# Mutational variants of an antibody Fv against ribonuclease P protein

The target is the protein component of ribonuclease P, the enzyme that trims precursor tRNAs, from Desulfofervidus auxilii. The site spans strands and neighboring helices, with hydrophobic side chains set among lysines, arginines and glutamines.

Target sequence: MKLFGFSKKEHIRKRKDFLAVIASGQKLQTEHFIIYMKVNSQPFSRLGITVSRQVGKAVQRNRVKRLLREFFRLHKKDFYRGLDLVIIAKKGAADLTYQQVSGELSKVLRCKD

Starting Fv: VH: QVQLQESGPGLVKPSETLSLTCTVSGFSVGDYELHWVRQAPGKGLEWLGVILWDDWTLYNTPFTSRLTISVDTSKNQFSLKLSSVTAADTAVYYCAREDDLALDHWGQGTLVTVSS VL: EIVLTQSPDFQSVTPKEKVTITCRASQSIGSSLHWYQQKPDQSPKLLIKHASTLESGIPSRFSGSGSGTDFTLTINSLEAEDAATYYCQQSYTGEWTFGQGTKLEIK

The two are predicted to dock like this:
Amino acid sequence: MKLFGFSKKEHIRKRKDFLAVIASGQKLQTEHFIIYMKVNSQPFSRLGITVSRQVGKAVQRNRVKRLLREFFRLHKKDFYRGLDLVIIAKKGAADLTYQQVSGELSKVLRCKD
Amino acid sequence: QVQLQESGPGLVKPSETLSLTCTVSGFSVGDYELHWVRQAPGKGLEWLGVILWDDWTLYNTPFTSRLTISVDTSKNQFSLKLSSVTAADTAVYYCAREDDLALDHWGQGTLVTVSS
Amino acid sequence: EIVLTQSPDFQSVTPKEKVTITCRASQSIGSSLHWYQQKPDQSPKLLIKHASTLESGIPSRFSGSGSGTDFTLTINSLEAEDAATYYCQQSYTGEWTFGQGTKLEIK
Repeated sequence: MKLFGFSKKEHIRKRKDFLAVIASGQKLQTEHFIIYMKVNSQPFSRLGITVSRQVGKAVQRNRVKRLLREFFRLHKKDFYRGLDLVIIAKKGAADLTYQQVSGELSKVLRCKD
Repeated sequence: QVQLQESGPGLVKPSETLSLTCTVSGFSVGDYELHWVRQAPGKGLEWLGVILWDDWTLYNTPFTSRLTISVDTSKNQFSLKLSSVTAADTAVYYCAREDDLALDHWGQGTLVTVSS
Repeated sequence: EIVLTQSPDFQSVTPKEKVTITCRASQSIGSSLHWYQQKPDQSPKLLIKHASTLESGIPSRFSGSGSGTDFTLTINSLEAEDAATYYCQQSYTGEWTFGQGTKLEIK
């Protein structure tokens, strides 16, 4: 049931925590995303998402958030334990399929060791 | 043609707020990460901060309490405010566009002098 | 904070010479290092990104190399117009830093 869940503890919600990952985490970029990643000291990875207003209206932005949460749920077992990941979606991200999102992110992220 | 142009007062009194606007053309401010960089006379480049999207900014640590960067997408502009200025804030101020993790286009720069 | 230390601070050079400028990072930054040229009274201009990728429109006499902590900008046959100050800059983290600069003058 929860093998690929996304619980509250796996969310980065506070602005302070977002900014810490952004300031000191490794910055990576793809066509539709900006990614910051930082090793944390927890036994699990966390995800923070922000979607640029240029992506579109609430429906489009919420779709992008769902795609990114799905990517995290399906790939978090392939990360090093305790990775904090902040993903920022840019213009055009709402037009992507899950396969396109996964392909873009997998190129810049190590989904295995 | 990608262009950035800084504007604002060239003279600011100590303890007041330095305020600059960058007007851009050839691209939308919402499509790129946008930076402010300054250079004191005879000195090197100092990164001030970046605006990543409407609500998110990141500032160089010494400036966190004094610096505000904001964007106005309707005017295709972004701006800088630096409060409580001293003579040490006298510098040429540049706005610049980030593409592919580097600053590929810069404004011409504007000198701001902090003096009584 | 990631500190970038350039060497030398200043160099007087003869046209046609090969010039080497170094940048050392206080921690590993992979290839997230970029080079800028600033001529007197002008804005900085991007030369090299990602340690070694030449920016469009930049003469091929400029090249960059390195990874991790040690980076080099090379001008293989210096021309008079290359008199400028050169800066390295890291984008490895969200808080960016510049090196202190290397000023090149023509003898």

All structures and outcomes here are computed from predicted models of the interface, and none is measured. Residues are numbered sequentially along each chain, without an antibody numbering scheme.

## 1. Light-chain position 93

Serine in place of light-chain Thr93 reduces predicted binding. In CDR-L3, threonine rests against target Ser24, whereas serine cannot be placed with confidence. The threonine methyl group may help seat the loop, though the uncertain model leaves this tentative. The starting design stays.

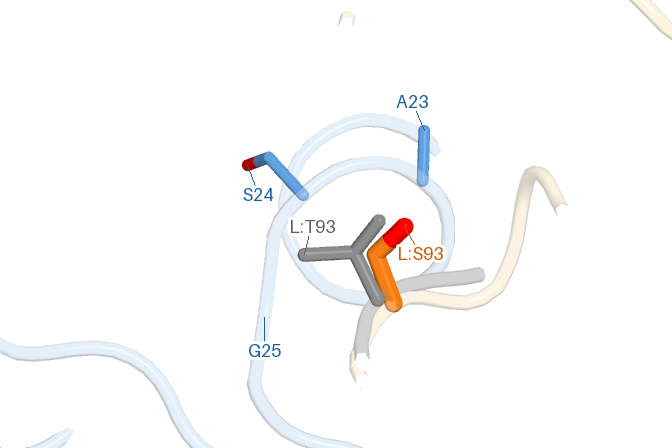
Serine (orange) in place of light-chain Thr93 (gray), with target Ala23, Ser24 and Gly25 in blue. These views use one predicted model apiece and draw its polar contacts as dashes; the text goes by what most predictions agree on, which may be fewer bonds.

## 2. Heavy-chain position 53

Isoleucine in place of heavy-chain Trp53 gives a far better predicted binder. This CDR-H2 tryptophan lies against target Thr50 and Ile88. Isoleucine keeps the Ile88 contact, reaches target Ile34, Ser52 and Lys90, and forms a backbone-to-backbone hydrogen bond with target Arg53. Next door, heavy-chain Asp54 gains packing against target Thr50 and Ile88.

The smaller, branched side chain probably lets the loop settle closer than the rigid indole allows. This variant becomes the best design so far.

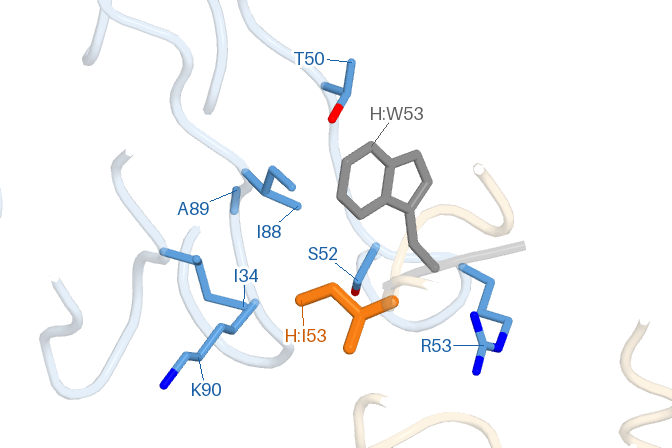
Isoleucine in place of heavy-chain Trp53, with target Ile34, Thr50, Ser52, Arg53, Ile88 and Lys90.

## 3. Heavy-chain position 52

With isoleucine in place of heavy-chain Leu52, predicted affinity is higher. Leucine packs against target Ile22, and its backbone hydrogen-bonds to target Arg53. Isoleucine only grazes target Ile22, Tyr36 and Ile88.

Nearby, heavy-chain Asp54 gives up a hydrogen bond to target Thr50, while gaining one to the Arg53 backbone and packing against Ser52. Heavy-chain Asp31 loses its hydrogen bond to target Gln54, and heavy-chain Ile53 leaves target Ile34. The benefit may come from a shift in CDR-H2, but these mixed changes do not clearly explain it. The mutation is carried forward.

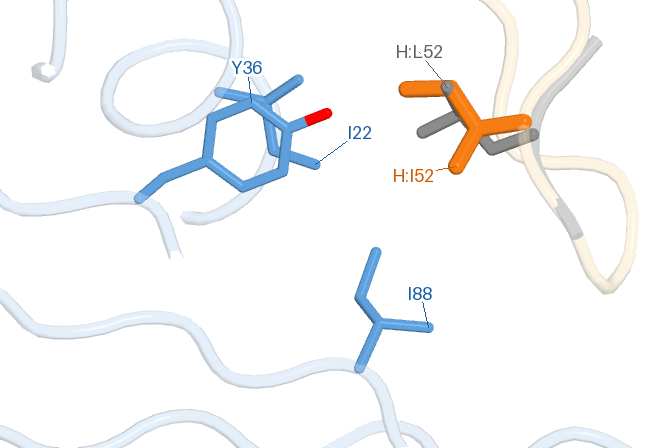
Isoleucine in place of heavy-chain Leu52, with target Ile22, Tyr36 and Ile88.

## 4. Heavy-chain positions 56 and 101

Leucine in place of heavy-chain Trp56, together with methionine in place of heavy-chain Leu101, improves predicted binding. In CDR-H2, tryptophan spreads across target Arg15, Phe18, Leu19, Ile22 and Thr50, hydrogen-bonding to the last. Leucine sits on a wholly hydrophobic patch of Phe18, Ile22 and Ile88. In CDR-H3, methionine retains the contact with target Lys27 and extends to Gln29.

A compact aliphatic group may fit the patch better, and methionine's reach may add useful packing, but their contributions cannot be separated here. Both mutations join the best design so far.

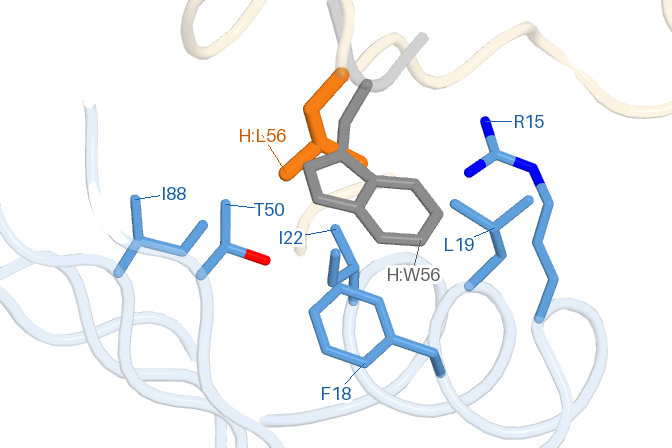
Leucine in place of heavy-chain Trp56, with target Arg15, Phe18, Leu19, Ile22, Thr50 and Ile88.

## 5. Heavy-chain position 54

Isoleucine in place of heavy-chain Asp54 leaves predicted binding about the same. Aspartate packs against target Ser52 and Arg53, forms a salt bridge with that arginine and hydrogen-bonds to its backbone. Isoleucine exchanges all this for contact with target Gln54. The polar bonds may do little more than repay the cost of stripping water from the charges. Aspartate is kept.

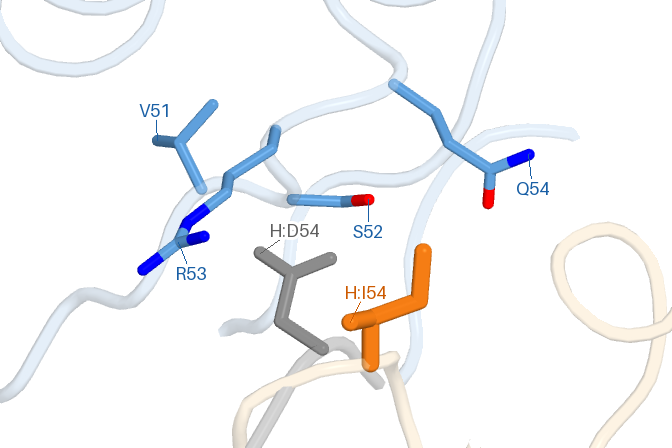
Isoleucine in place of heavy-chain Asp54, with target Ser52, Arg53 and Gln54.

## 6. Heavy-chain position 58

With tyrosine in place of heavy-chain Leu58, predicted affinity is essentially unchanged. Either side chain in this CDR-H2 position covers target Ile22 and Ala23. With tyrosine, however, light-chain Gly94 and Glu95 lose their backbone hydrogen bonds to Ala23, and Glu95 no longer packs there. The larger ring may crowd CDR-L3 while compensating through its own packing. Leucine stays.

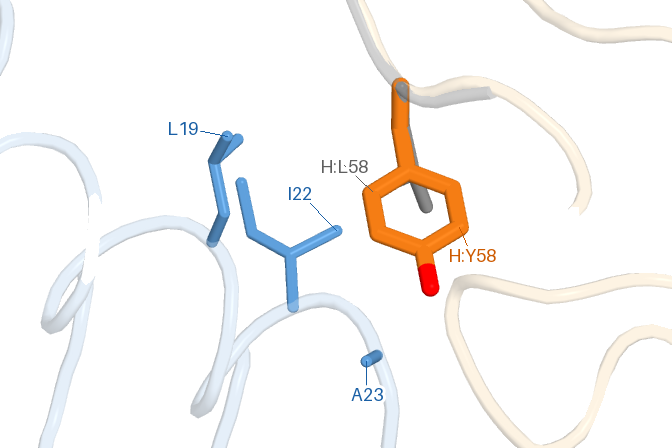
Tyrosine in place of heavy-chain Leu58, with target Leu19, Ile22 and Ala23.

## 7. Light-chain position 92

Histidine in place of light-chain Tyr92 yields a comparable predicted binder. Both rings lie against target Gln26, and the CDR-L3 backbone keeps its hydrogen bond with the backbone of target Lys27. The smaller ring appears to do the same job. The mutation is not carried forward.

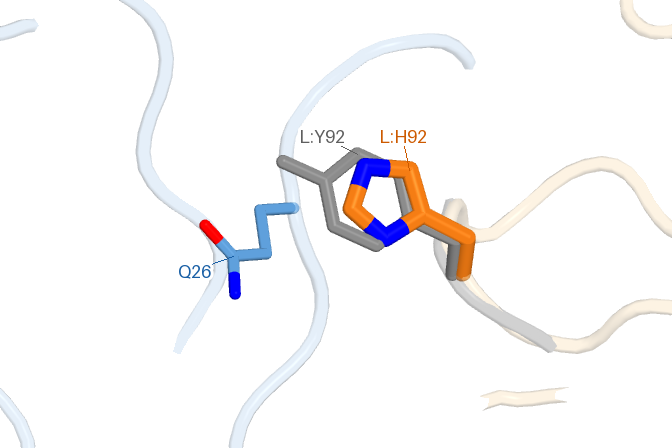
Histidine in place of light-chain Tyr92, with target Gln26.

## 8. Heavy-chain position 54 and light-chain position 95

Tryptophan in place of heavy-chain Asp54, paired with phenylalanine in place of light-chain Glu95, makes a poorer predicted binder. Tryptophan leans on target Arg53 and Gln54 but lacks aspartate's salt bridge and hydrogen bond. Phenylalanine still contacts target Ala23, yet both it and light-chain Gly94 lose their backbone hydrogen bonds to that residue.

Similar losses are tolerated separately in variants 5 and 6, so the cost may arise from combining them or from the added bulk. Neither mutation can be blamed alone, and both are dropped.

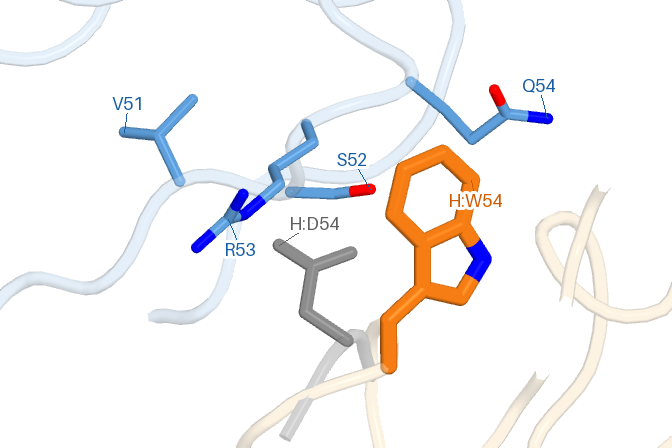
Tryptophan in place of heavy-chain Asp54, with target Ser52, Arg53 and Gln54.

## 9. Light-chain position 92

Asparagine in place of light-chain Tyr92 has no clear effect on predicted binding. Packing against target Gln26 disappears, as does the contact of light-chain Thr93 with target Gly25. The backbone hydrogen bond with target Lys27 survives, as it does with histidine, suggesting that the main chain matters more here than the ring. Tyrosine remains.

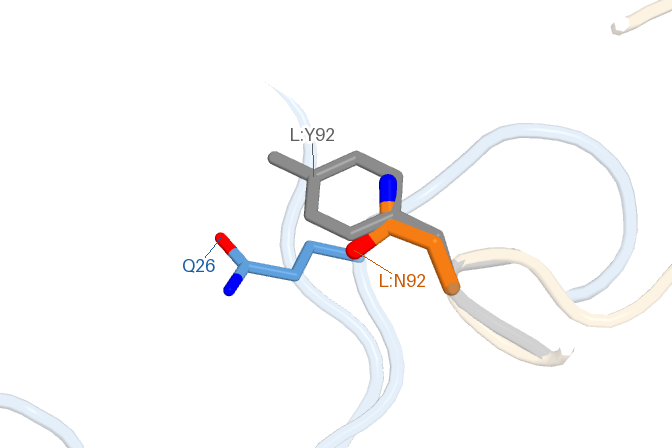
Asparagine in place of light-chain Tyr92, with target Gln26.

## 10. Heavy-chain position 100

With serine in place of heavy-chain Asp100, predicted affinity holds steady. Both residues merely brush target Gln29, so the charge at this CDR-H3 position probably contributes little. The best design so far keeps aspartate.

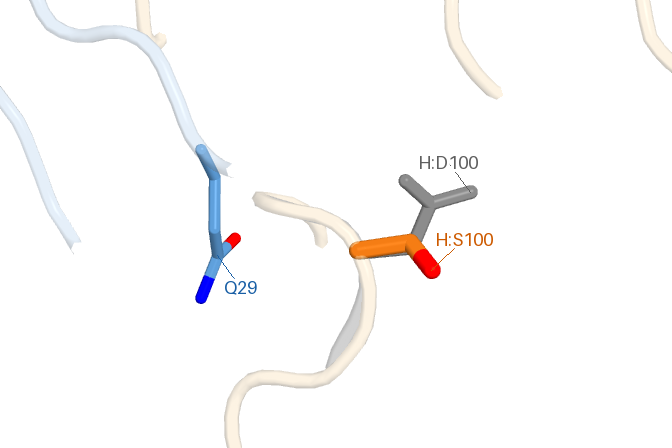
Serine in place of heavy-chain Asp100, with target Gln29.

## 11. Heavy-chain position 33

Glycine in place of heavy-chain Glu33 leaves predicted binding roughly unchanged. The CDR-H1 glutamate forms a salt bridge with target Lys27 and rests on target Ile34, while glycine makes no consistent contact. The contacts do not explain why this loss is tolerated, although heavy-chain Glu98 also pairs with Lys27 and may suffice. Glu33 is retained.

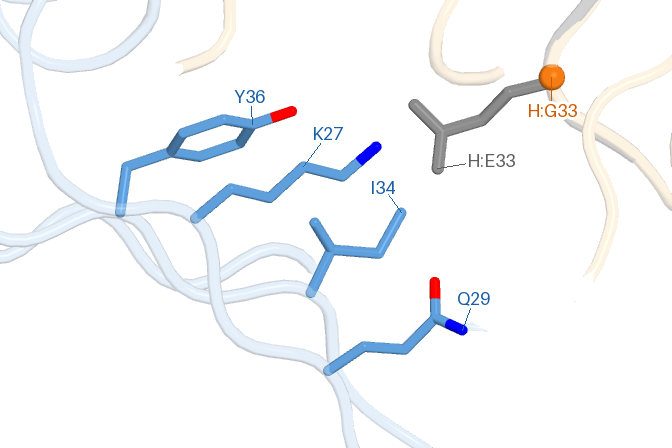
Glycine in place of heavy-chain Glu33, with target Lys27, Gln29, Ile34 and Tyr36.

## 12. Heavy-chain position 31

Leucine in place of heavy-chain Asp31 gives similar predicted affinity. In the best design so far, this CDR-H1 aspartate forms a salt bridge with target Lys91 and has regained its hydrogen bond to target Gln54. Leucine packs against the same residues, and heavy-chain Ile53 picks up target Thr50. Nonpolar contact seems to offset the lost polar bonds. Aspartate stays.

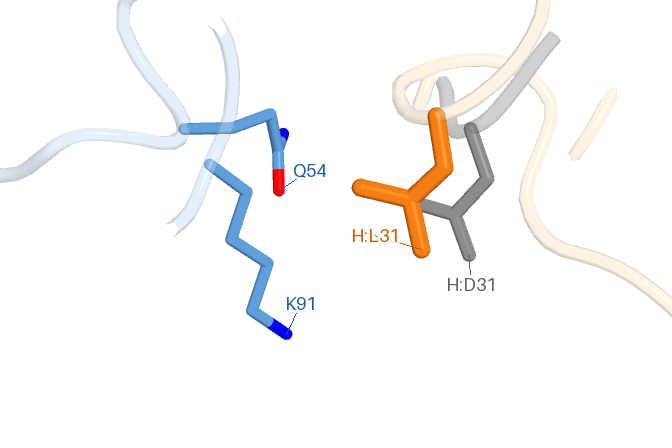
Leucine in place of heavy-chain Asp31, with target Gln54 and Lys91.

## 13. Heavy-chain position 101

Glutamine in place of heavy-chain Met101 makes neither a better nor a poorer predicted binder. It preserves the packing against target Lys27 but loses Gln29. This suggests that the Gln29 contact added in variant 4 is dispensable, though it does not isolate either mutation made there. Methionine is kept.

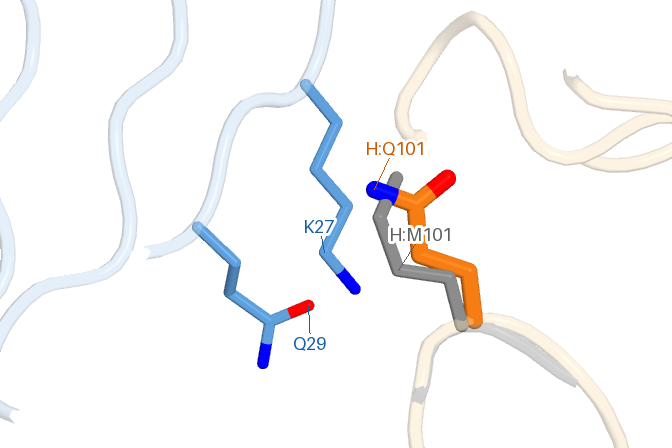
Glutamine in place of heavy-chain Met101, with target Lys27 and Gln29.

## 14. Heavy-chain position 54

With glutamine in place of heavy-chain Asp54, predicted binding stays about level. Aspartate's packing, salt bridge and hydrogen bond give way to a glancing contact with target Arg53, while heavy-chain Ile53 gains contact with target Thr50. As in variant 5, a negative charge here appears optional. The mutation is set aside.

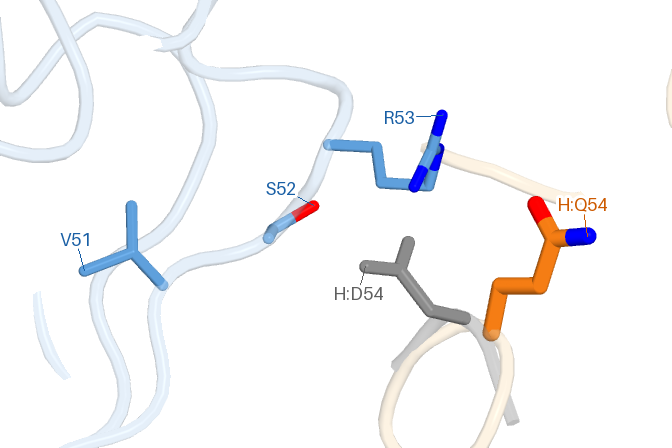
Glutamine in place of heavy-chain Asp54, with target Val51, Ser52 and Arg53.

## 15. Heavy-chain position 57

Methionine in place of heavy-chain Thr57 makes no appreciable difference to predicted affinity. Threonine skims target Leu19, and the longer methionine comes only faintly into contact with target Arg15 and Leu19. This CDR-H2 position probably lies too far out for useful packing. Threonine remains.

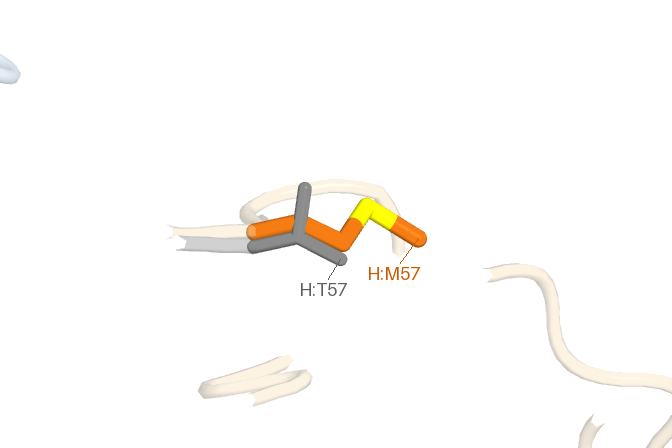
Methionine in place of heavy-chain Thr57, with no target residue near enough to draw.

## 16. Heavy-chain position 30

Threonine in place of heavy-chain Gly30 leaves predicted binding much as it is. Glycine hardly reaches target Gln54, whereas threonine packs against it. A small added contact between CDR-H1 and a flexible polar side chain is probably worth little. Glycine is kept.

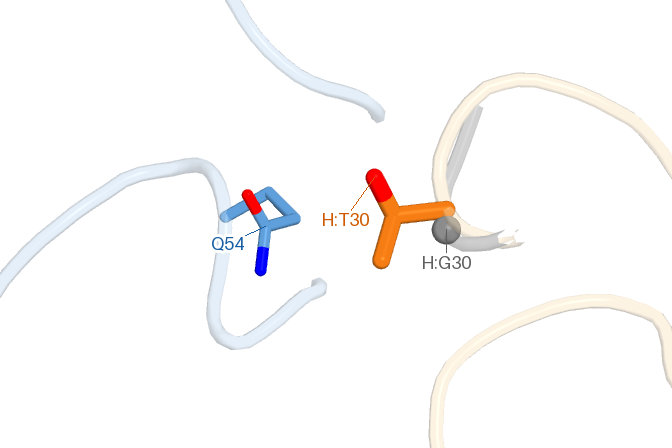
Threonine in place of heavy-chain Gly30, with target Gln54.

## The resulting design

The best design overall is variant 4, a far better predicted binder than the start, with a confidently modelled interface. Its mutations are all in the heavy chain: isoleucine in place of both Leu52 and Trp53, leucine in place of Trp56, and methionine in place of Leu101.

Final Fv: VH: QVQLQESGPGLVKPSETLSLTCTVSGFSVGDYELHWVRQAPGKGLEWLGVIIIDDLTLYNTPFTSRLTISVDTSKNQFSLKLSSVTAADTAVYYCAREDDMALDHWGQGTLVTVSS VL: EIVLTQSPDFQSVTPKEKVTITCRASQSIGSSLHWYQQKPDQSPKLLIKHASTLESGIPSRFSGSGSGTDFTLTINSLEAEDAATYYCQQSYTGEWTFGQGTKLEIK

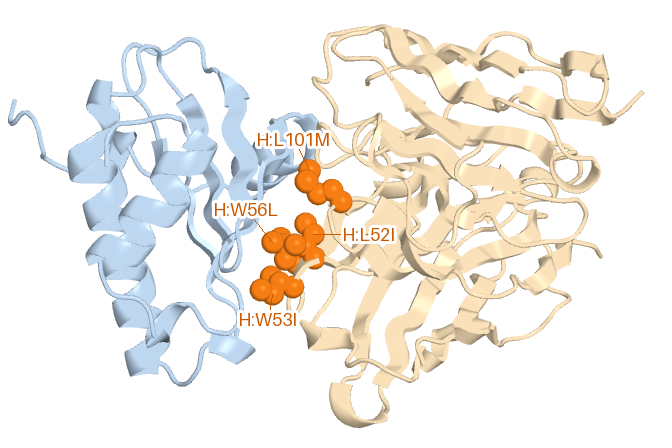
The final complex, with the target pale blue, the binder pale orange and side chains that differ from the start as orange spheres.

## What this target wants from a binder

The predictions favor compact aliphatic side chains in CDR-H2, facing target Phe18, Ile22 and Ile88. Isoleucine at heavy-chain 53 has the strongest support, followed by isoleucine at 52. Heavy-chain Leu56 is supported only in combination with Met101, while heavy-chain Leu58 covers target Ile22 and Ala23, where tyrosine is also tolerated.

CDR-L3 holds target Ile22, Ala23 and Lys27 largely through backbone hydrogen bonds. The models prefer threonine to serine at light-chain 93 but accept varied side chains at 92. Target Lys27 also meets an acidic partner in heavy-chain Glu98, which is untested, and a long side chain at heavy-chain 101, either methionine or glutamine.

The salt bridges from heavy-chain 31, 33 and 54 can each be given up with little predicted cost, and the mutations at heavy-chain 30, 57 and 100 bring no clear gain. The predictions argue against tryptophan at heavy-chain 53, and against combining bulky aromatics at heavy-chain 54 and light-chain 95.